Interviewer: The target is an XRE family transcriptional regulator from Bacillota, possibly just one domain of it.

Target sequence: MSSTNYDTAKIKLERARQGKSIVQLAEEANLSPKTVIRIEHNKVIPRPQTVGKIAAALGKDIEEFIILETD

Starting antibody Fv, each chain numbered sequentially: VH: QVELVQSGAEVKKPGESLKISCKGSGYTFTSNSIGWVRQAPGKGLEWMGIIKPSRGTTRYSPSFQGQVTISADKSISTAYLQWSSLKASDTAMYYCAREAHGSFVGYYDYWGQGTLVTVSS VL: DIALTQPASVSGSPGQSITISCTGTSSDIGNFDFVSWYQQHPGKAPKLMIYEVDRRPSGVSNRFSGSKSGNTASLTISGLQAEDEADYYCSSARIREKITVFGGGTKLTVL

The predicted pose of the binder on its target:
Amino acid sequence: MSSTNYDTAKIKLERARQGKSIVQLAEEANLSPKTVIRIEHNKVIPRPQTVGKIAAALGKDIEEFIILETD
Amino acid sequence: QVELVQSGAEVKKPGESLKISCKGSGYTFTSNSIGWVRQAPGKGLEWMGIIKPSRGTTRYSPSFQGQVTISADKSISTAYLQWSSLKASDTAMYYCAREAHGSFVGYYDYWGQGTLVTVSS
Amino acid sequence: DIALTQPASVSGSPGQSITISCTGTSSDIGNFDFVSWYQQHPGKAPKLMIYEVDRRPSGVSNRFSGSKSGNTASLTISGLQAEDEADYYCSSARIREKITVFGGGTKLTVL
């Protein structure tokens, strides 16, 4: 079980809402496009630092993408 | 290189006001948050609160809500910690620190040198 | 809310390994990867040693490592040296409240 869960659908939706391609987001976040693709498709459990870079590139805070459990 | 430089030590009396500063350099100031941490003499670190200088938004520890004001002036890359009426129990070392994500939560990768505040009658 | 619990002190001899524990809850340690560790020598500002549970910043010796199990995070220092004698603080986030908490600190003595 991963320690921190991210709403990758919300990340993808926000990128799309801003009209940014995966390549553009990756460039702005200083990440490879492969990393962004893997995160958006739930192929990797990203580290907080990586999501923080994506959030910053989208003008958002990392907290907005963290899934909060009720337990 | 990233640097946080704090204002000098202060000796004050109870009831006086005080505003101490933390100037960031070597990075884009608005890309990161600035947190404030108190350390009373011989005691541990206590998180006081944090500011996102880009919008001036803040969060406070429940223990410090209403006790201090955190602010920033992004035009001069400076964050502030401010008391309207100091108490003897405010005697402590105060650190500012940069939060790595520009968020309310995360880790503090660079720290100021500290500002010693002494409040005595 | 509940503070992070650390032992008040630990000690070890040069060359040995020691571990400092930091116990919280699922809401700060168990479910999230926001644990960090700070070293503080007397009269000095804290220095980040470990972030995201087990990551080292550039310039921090690989003798320092971090881990967690359940609601307990651990800092391990291998090959203990005299200059490691310091206070060590863990920290984590309470994501729902959007705040940070520190542990009470652990004094490491090198004998």
């Amino acid at each position: 079980m991963s320690s921190t869960n991210y709403d990758t659908a919300k990340i993808k939706l926000e990128r799309a809402r801003q009209g940014k391609s995966i390549v553009q987001l990756a460039e702005e976040a200083n990440l490879s496009p492969k990393t962004v693709i893997r995160i958006e498709h739930n192929k990797v459990i990203p580290r907080p630092q990586t999501v923080g870079k994506i959030a910053a590139a989208l003008g958002k805070d990392i907290e907005e993408f963290i899934i909060l459990e009720t337990d | 290189q990233v640097e946080l430089v704090q204002s000098g030590a202060e000796v004050k009396k109870p009831g006086e006001s005080l505003k101490i500063s933390c100037k960031g350099s070597g990075y884009t100031f608005t890309s990161n948050s600035i947190g404030w941490v108190r350390q009373a003499p011989g005691k541990g670190l206590e998180w006081m609160g944090i500011i996102k200088p880009s919008r001036g938004t803040t969060r406070y520890s429940p223990s410090f809500q209403g006790q201090v004001t955190i602010s920033a002036d992004k035009s001069i890359s400076t964050a502030y910690l401010q008391w309207s009426s100091l108490k003897a129990s405010d005697t402590a070392m105060y650190y500012c620190a940069r939060e790595a994500h520009g968020s309310f939560v995360g880790y503090y990768d660079y720290w100021g040198q500290g500002t010693l505040v002494t409040v005595s009658s | 809310d509940i503070a992070l619990t650390q032992p008040a002190s630990v000690s070890g001899s040069p060359g040995q390994s020691i571990t400092i524990s930091c116990t919280g809850t699922s809401s700060d340690i168990g479910n999230f990867d926001f644990v960090s560790w700070y070293q503080q020598h007397p009269g000095k500002a804290p220095k980040l040693m470990i972030y995201e549970v087990d990551r080292r910043p550039s310039g921090v010796s690989n003798r320092f490592s971090g881990s967690k199990s359940g609601n307990t995070a651990s800092l391990t220092i291998s090959g203990l040296q005299a200059e490691d004698e310091a206070d060590y603080y863990c920290s984590s986030a309470r994501i729902r409240e959007k705040i940070t908490v520190f542990g009470g600190g652990t004094k490491l003595t090198v004998l």

All structures and binding effects here are computed predictions, not measurements.

Light-chain Phe34 packs against the target's Pro48, Ile62 and Ile66. Should I expect F34Y to boost binding?

Designer: No, expect a decline. The design has no reliable pose, but I infer that tyrosine's added hydroxyl is a poor match for those nonpolar neighbours.

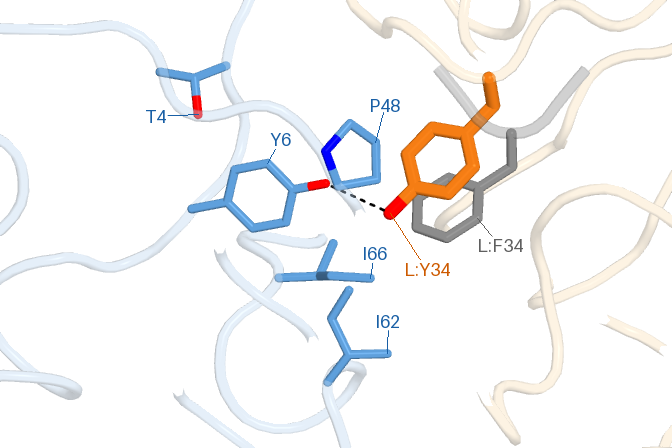
Light-chain F34Y, with the old side chain gray, the new one orange, and target residues including Pro48, Ile62 and Ile66 blue. The close-ups each come from a single predicted structure, whose polar contacts are dashed; the discussion ignores those that don't recur across predictions.

Interviewer: Heavy-chain Ser103 hydrogen-bonds to the backbone of target Ile62, and light-chain Gly30 grazes target Ser3. Briefly: S103P+G30N and binding?

Designer: The pair is predicted to impair it, and the pose is uncertain. Proline removes both a hydroxyl and a backbone NH, which could cost hydrogen bonds, but either mutation may be responsible.

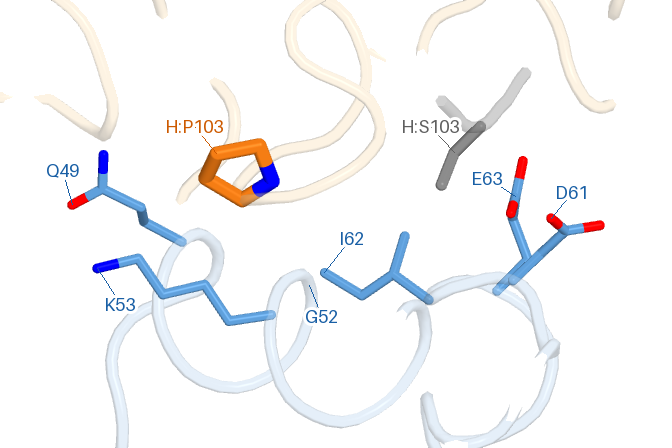
Heavy-chain S103P, overlaid on the earlier pose, with target Gly52, Asp61 and Ile62.

Interviewer: And replacing that serine alone, with heavy-chain S103K: good idea or bad idea for binding?

Designer: Bad idea; predicted binding drops. No dependable pose emerges, though a long, charged lysine may not fit where serine approaches the target backbone.

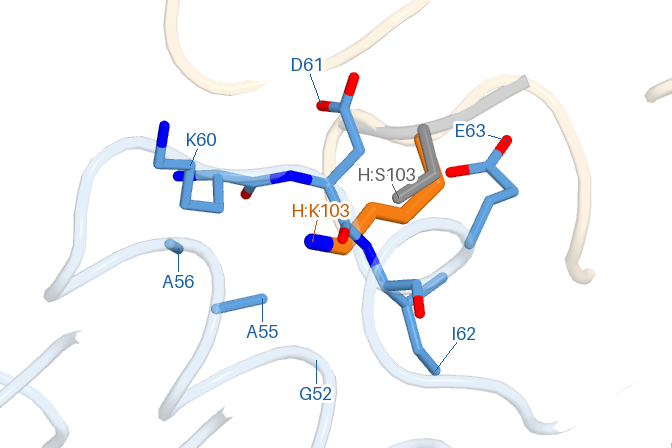
Heavy-chain S103K, overlaid on the earlier pose, with target Ala56, Asp61 and Ile62.

Interviewer: Light-chain Arg96 rests against target Leu68. If R96K were the only difference from the best design so far, would binding remain the same?

Designer: No, it is expected to decrease. The new contacts are unclear. Lysine keeps the charge, so arginine's reach or flat guanidinium group may be what matters.

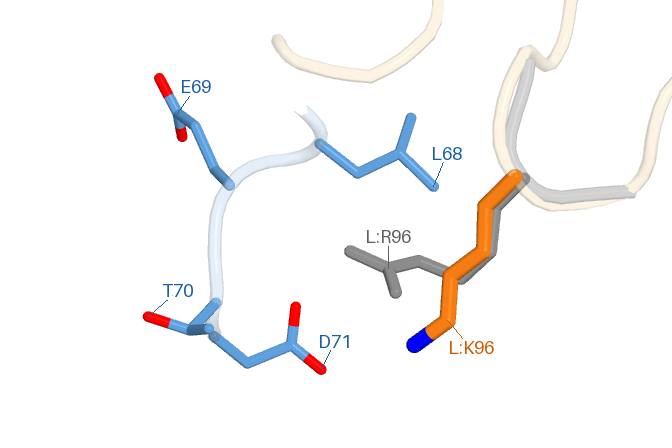
Light-chain R96K with target Leu68, Glu69, Thr70 and Asp71.

Interviewer: Heavy-chain Val105 touches target Glu63 and hydrogen-bonds to it through its own backbone. Light-chain Ile95 sits against target Ile66 and Leu68. If we introduce V105H+I95W, should we expect improvement?

Designer: No, expect a decline. Two bulky rings might crowd the interface, but without a trustworthy pose or separate designs, I cannot blame either one.

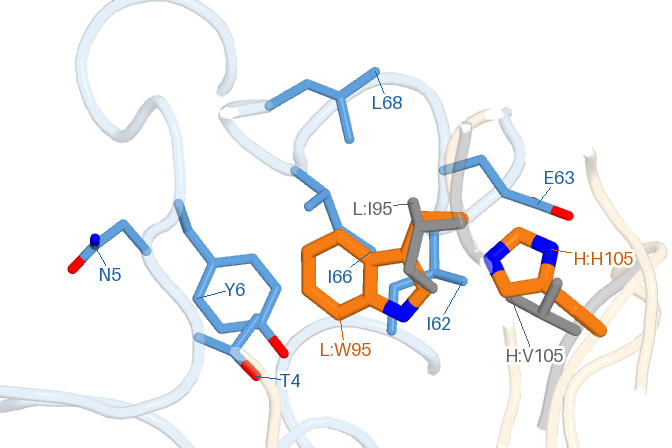
Heavy-chain V105H and light-chain I95W, overlaid on the earlier pose, with target Glu63, Ile66 and Leu68.

Interviewer: Back to light-chain Phe34, against target Pro48, Ile62 and Ile66. Does F34P make the binder less effective?

Designer: Yes, less effective in the prediction, with no settled pose. Proline probably cannot cover the same surface, and it may also bend the loop.

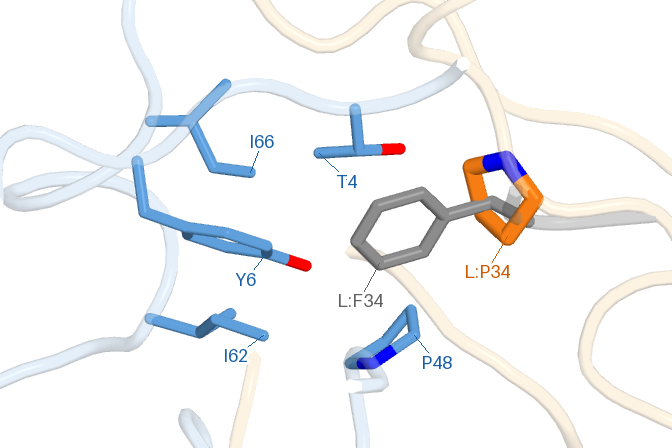
Light-chain F34P, overlaid on the earlier pose, with target Pro48, Ile62 and Ile66.

Interviewer: Light-chain Ser26 has no lasting contact with the target. Should I expect S26E to boost binding?

Designer: No, expect essentially no change. Glutamate finds no consistent partner either, which suggests the position lies outside the interface. Serine stays.

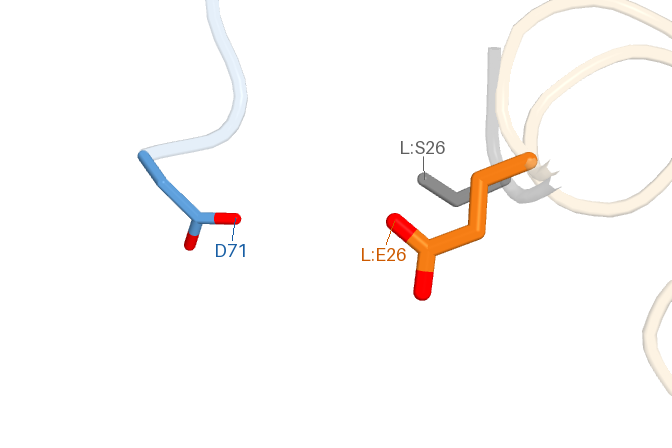
Light-chain S26E with target Asp71.

Interviewer: Light-chain Ile95 lies against target Ile66 and Leu68. Briefly: I95R and binding?

Designer: It impairs predicted binding. I cannot place the arginine reliably, but a charged group probably suits those hydrophobic side chains less well than isoleucine does.

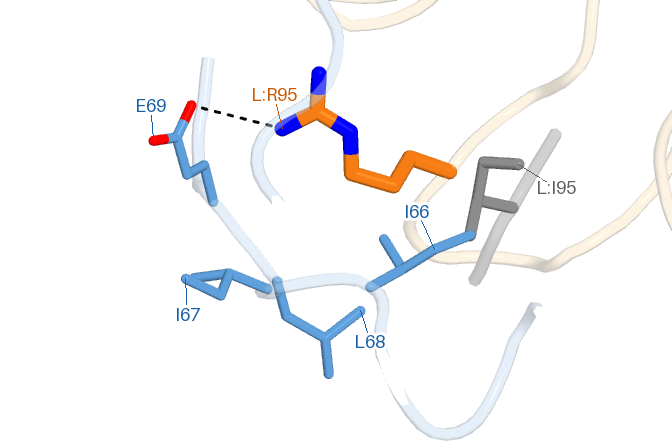
Light-chain I95R with target Ile66, Ile67, Leu68 and Glu69.

Interviewer: Heavy-chain Gly102 only brushes target Asp61. G102P: good idea or bad idea?

Designer: Bad idea; modelled binding drops, and the pose is unresolved. So faint a contact does not explain the loss. Perhaps the CDR-H3 loop needs backbone angles that glycine allows and proline forbids.

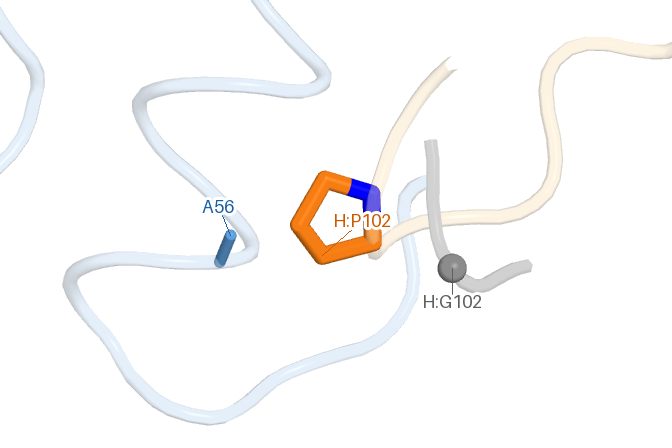
Heavy-chain G102P with target Ala56.

Interviewer: Suppose light-chain F34N replaces the ring lying on target Pro48, Ile62 and Ile66. With only that difference, would binding remain the same?

Designer: No, it is predicted to decrease. The geometry is uncertain, but small, polar asparagine would likely leave that hydrophobic patch poorly covered.

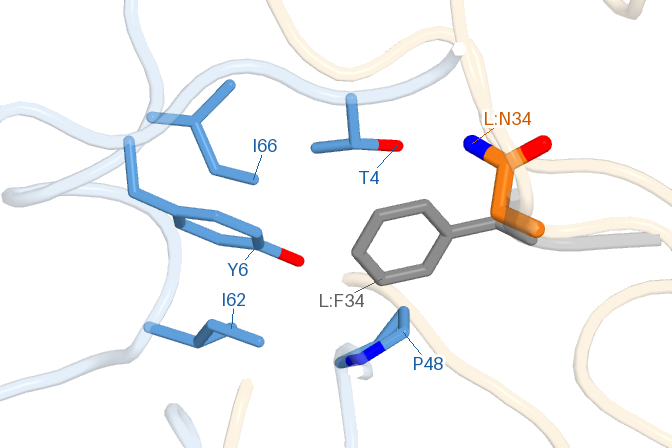
Light-chain F34N, overlaid on the earlier pose, with target Pro48, Ile62 and Ile66.

Interviewer: Heavy-chain Val105 contacts target Glu63, and heavy-chain Tyr107 hydrogen-bonds to target Gln49. If we introduce V105L+Y107R, should the binder improve?

Designer: No, expect no meaningful change. Lacking a reliable pose, I cannot tell whether both mutations are tolerated or their effects cancel. The starting sequence remains the best design so far.

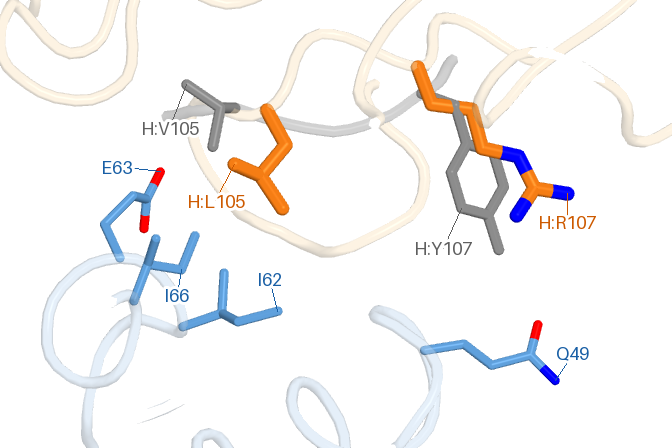
Heavy-chain V105L+Y107R with target Gln49, Ile62, Glu63 and Ile66.

Interviewer: Heavy-chain His101 nestles against target Pro48, Gln49 and Gly52. Does H101E make the binder less effective?

Designer: No, it is predicted to be far more effective, and this becomes the best design so far. Glu101 hydrogen-bonds through its backbone to target Gln49 and packs against target Lys53, whose positive charge plausibly favors an acidic neighbour.

Elsewhere, heavy-chain Arg55 and Arg59 gain salt bridges to target Asp61, and that Arg55 also bonds to the backbone of target Gly59. Heavy-chain Phe104 loses its backbone bond to target Glu63, heavy-chain Val105 stops packing there, and light-chain Phe32 stops packing against target Thr4. The gain may therefore reflect a broader resettling of the interface.

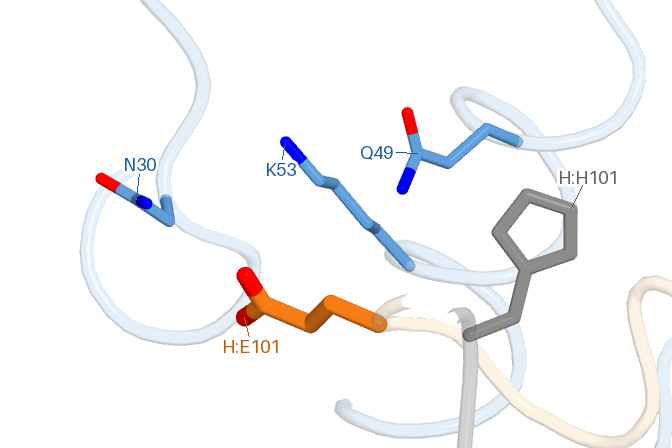
Heavy-chain H101E, with the earlier binder overlaid on the new pose, beside target Asn30, Gln49 and Lys53.

Interviewer: With H101E carried forward, heavy-chain Tyr107 hydrogen-bonds to target Gln49, and light-chain Phe32 leans on target Ile66 and Leu68. Should I expect Y107W+F32L to boost binding?

Designer: Yes, a boost is predicted, and both mutations are kept. Trp107 packs against target Pro48 and Gln49, while Leu32 only skims target Ser3, Thr4, Ile66 and Leu68. Heavy-chain Arg55 loses its salt bridge to target Asp61, and light-chain Glu52 its backbone bond to target Arg47. Tryptophan's broad ring may suit the proline surface, but neither mutation can be credited alone.

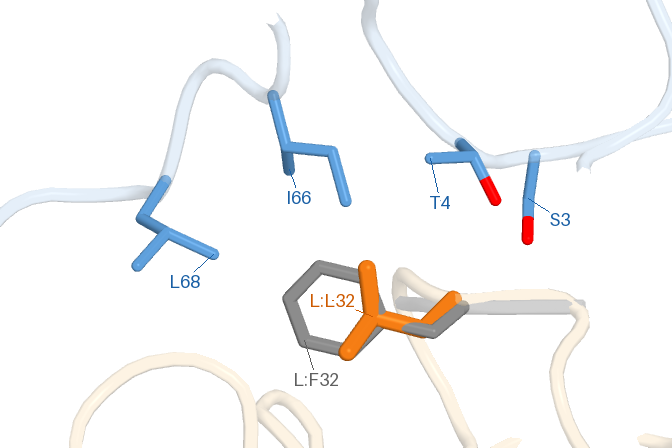
Light-chain F32L with target Ser3, Thr4, Ile66 and Leu68.

Interviewer: Light-chain Arg96 now touches target Leu68 and hydrogen-bonds to the backbone of target Glu69. Briefly: R96Y and binding?

Designer: It greatly impairs predicted binding. Tyr96 packs against target Glu63 and Leu68 but lacks the bond to Glu69. Although light-chain Lys98 gains a salt bridge to target Glu63, light-chain Asp33 loses hydrogen bonds to target Ser3 and Thr4, and heavy-chain Trp107 comes off target Pro48. Since lysine also fares worse, arginine's shape and hydrogen bonding together seem suited to the target's acidic tail.

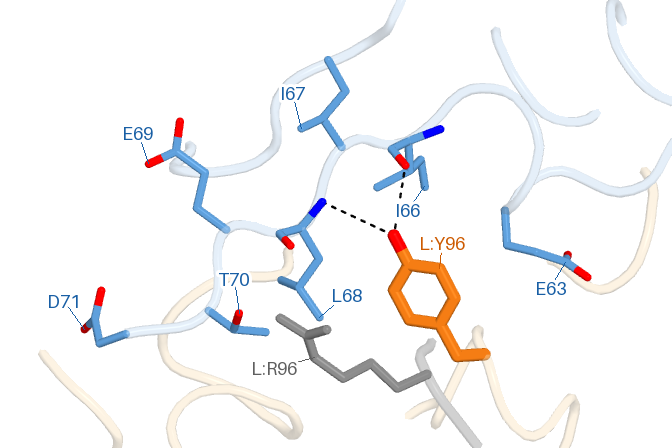
Light-chain R96Y with target Glu63, Leu68 and Glu69.

Interviewer: The backbone of light-chain Gly30 hydrogen-bonds to target Ser3. G30T: good idea or bad idea?

Designer: Good idea; predicted affinity rises, so it joins the best design so far. Thr30's backbone bonds to target Thr4 instead. Light-chain Glu52 regains its backbone bond to target Arg47 but loses their salt bridge. Light-chain Asp33 loses its backbone bond to target Thr4, and light-chain Lys68 its bond to target Ser3. These exchanges do not clearly explain the gain; threonine may steady the CDR-L1 loop.

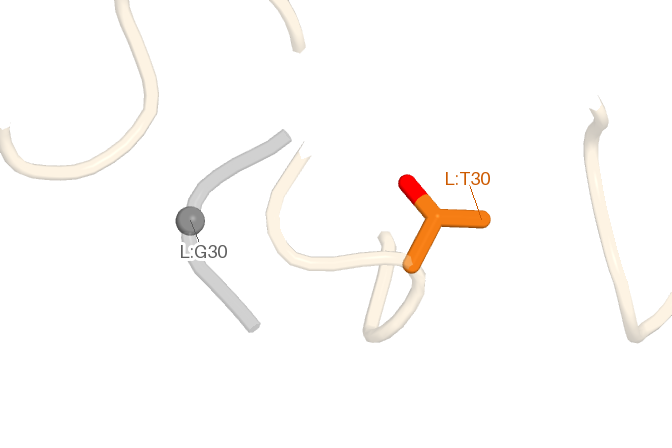
Light-chain G30T, with the earlier binder overlaid on the new pose and no target residue near enough to draw.

Interviewer: Light-chain Phe34 still covers target Pro48, Ile62 and Ile66. If F34D were the only difference, would binding remain the same?

Designer: No, it is expected to fall sharply, and no convincing pose appears. Aspartate would remove the ring and press a charge against nonpolar surface, probably a costly combination.

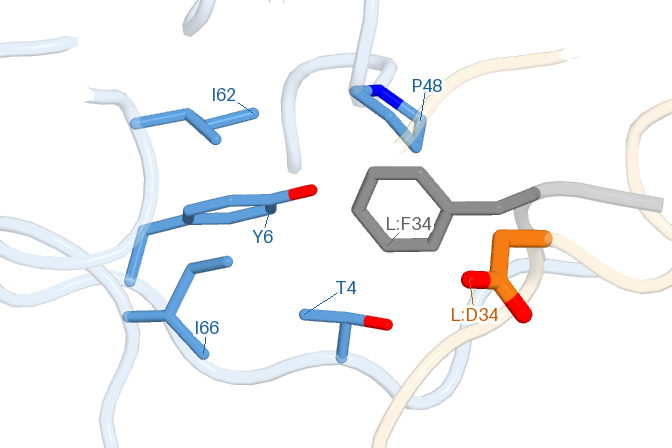
Light-chain F34D with target Pro48, Ile62 and Ile66.

Interviewer: Heavy-chain Ser103 now makes backbone-to-backbone hydrogen bonds with target Gly52 and Ile62. It also touches target Ala56 and bonds to target Asp61 and the backbone of Lys60. If we introduce S103A, should we expect improvement?

Designer: No, expect a large decline. Alanine keeps the Ala56 packing and the Ile62 bond but loses the others. Since only the hydroxyl is removed, that group likely anchors the network.

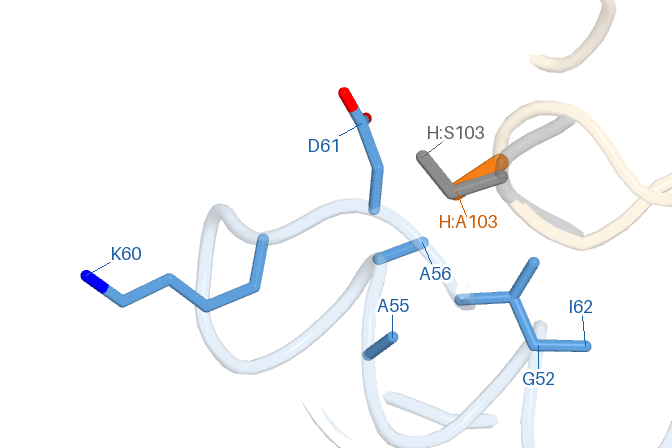
Heavy-chain S103A with target Gly52, Ala56, Lys60, Asp61 and Ile62.

Interviewer: Light-chain F34S swaps the ring against target Pro48, Ile62 and Ile66 for serine. Does it make the binder less effective?

Designer: Yes, far less effective by prediction. Ser34 makes no persistent target contact, and light-chain Ile95 loses its packing against target Leu68. Serine appears too short and polar for this patch.

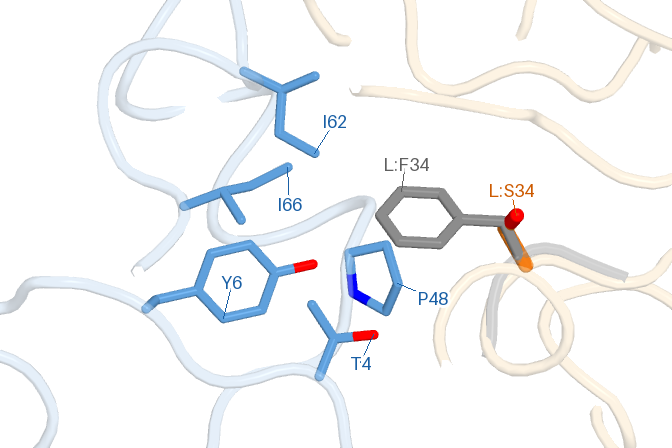
Light-chain F34S with target Pro48, Ile62 and Ile66.

Interviewer: Which design ranks best overall?

Designer: The one carrying heavy-chain H101E+Y107W and light-chain F32L+G30T. It is predicted to bind far better than the start, with moderate confidence in its modelled interface.

Its sequence is: VH: QVELVQSGAEVKKPGESLKISCKGSGYTFTSNSIGWVRQAPGKGLEWMGIIKPSRGTTRYSPSFQGQVTISADKSISTAYLQWSSLKASDTAMYYCAREAEGSFVGWYDYWGQGTLVTVSS VL: DIALTQPASVSGSPGQSITISCTGTSSDITNLDFVSWYQQHPGKAPKLMIYEVDRRPSGVSNRFSGSKSGNTASLTISGLQAEDEADYYCSSARIREKITVFGGGTKLTVL

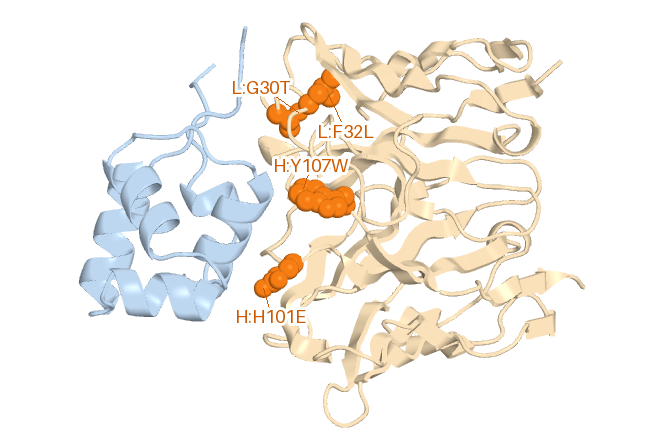
The whole final complex, with the target pale blue, the binder pale orange, and side chains that differ from the start as orange spheres.

Interviewer: What does this target want from a binder?

Designer: The predictions favor hydrophobic packing bordered by well-placed polar groups. On the light chain, that means Phe34 over target Pro48, Ile62 and Ile66, nonpolar Ile95 against target Ile66 and Leu68, and Arg96 reaching the backbone of target Glu69. Threonine is preferred to glycine at light-chain position 30.

On the heavy chain, they favor small, hydrogen-bonding Ser103, acidic Glu101 beside target Lys53, and glycine over proline at 102. Heavy-chain Lys52 and Arg59 supply positive charges for target Asp61, though neither is varied here. Heavy-chain Trp107 against target Pro48 and Gln49 is supported only together with light-chain Leu32.

They argue against polar residues or proline at light-chain 34, arginine at light-chain 95, and losing the hydroxyl at heavy-chain 103. Even conservative swaps, such as light-chain F34Y or R96K, are predicted to weaken binding.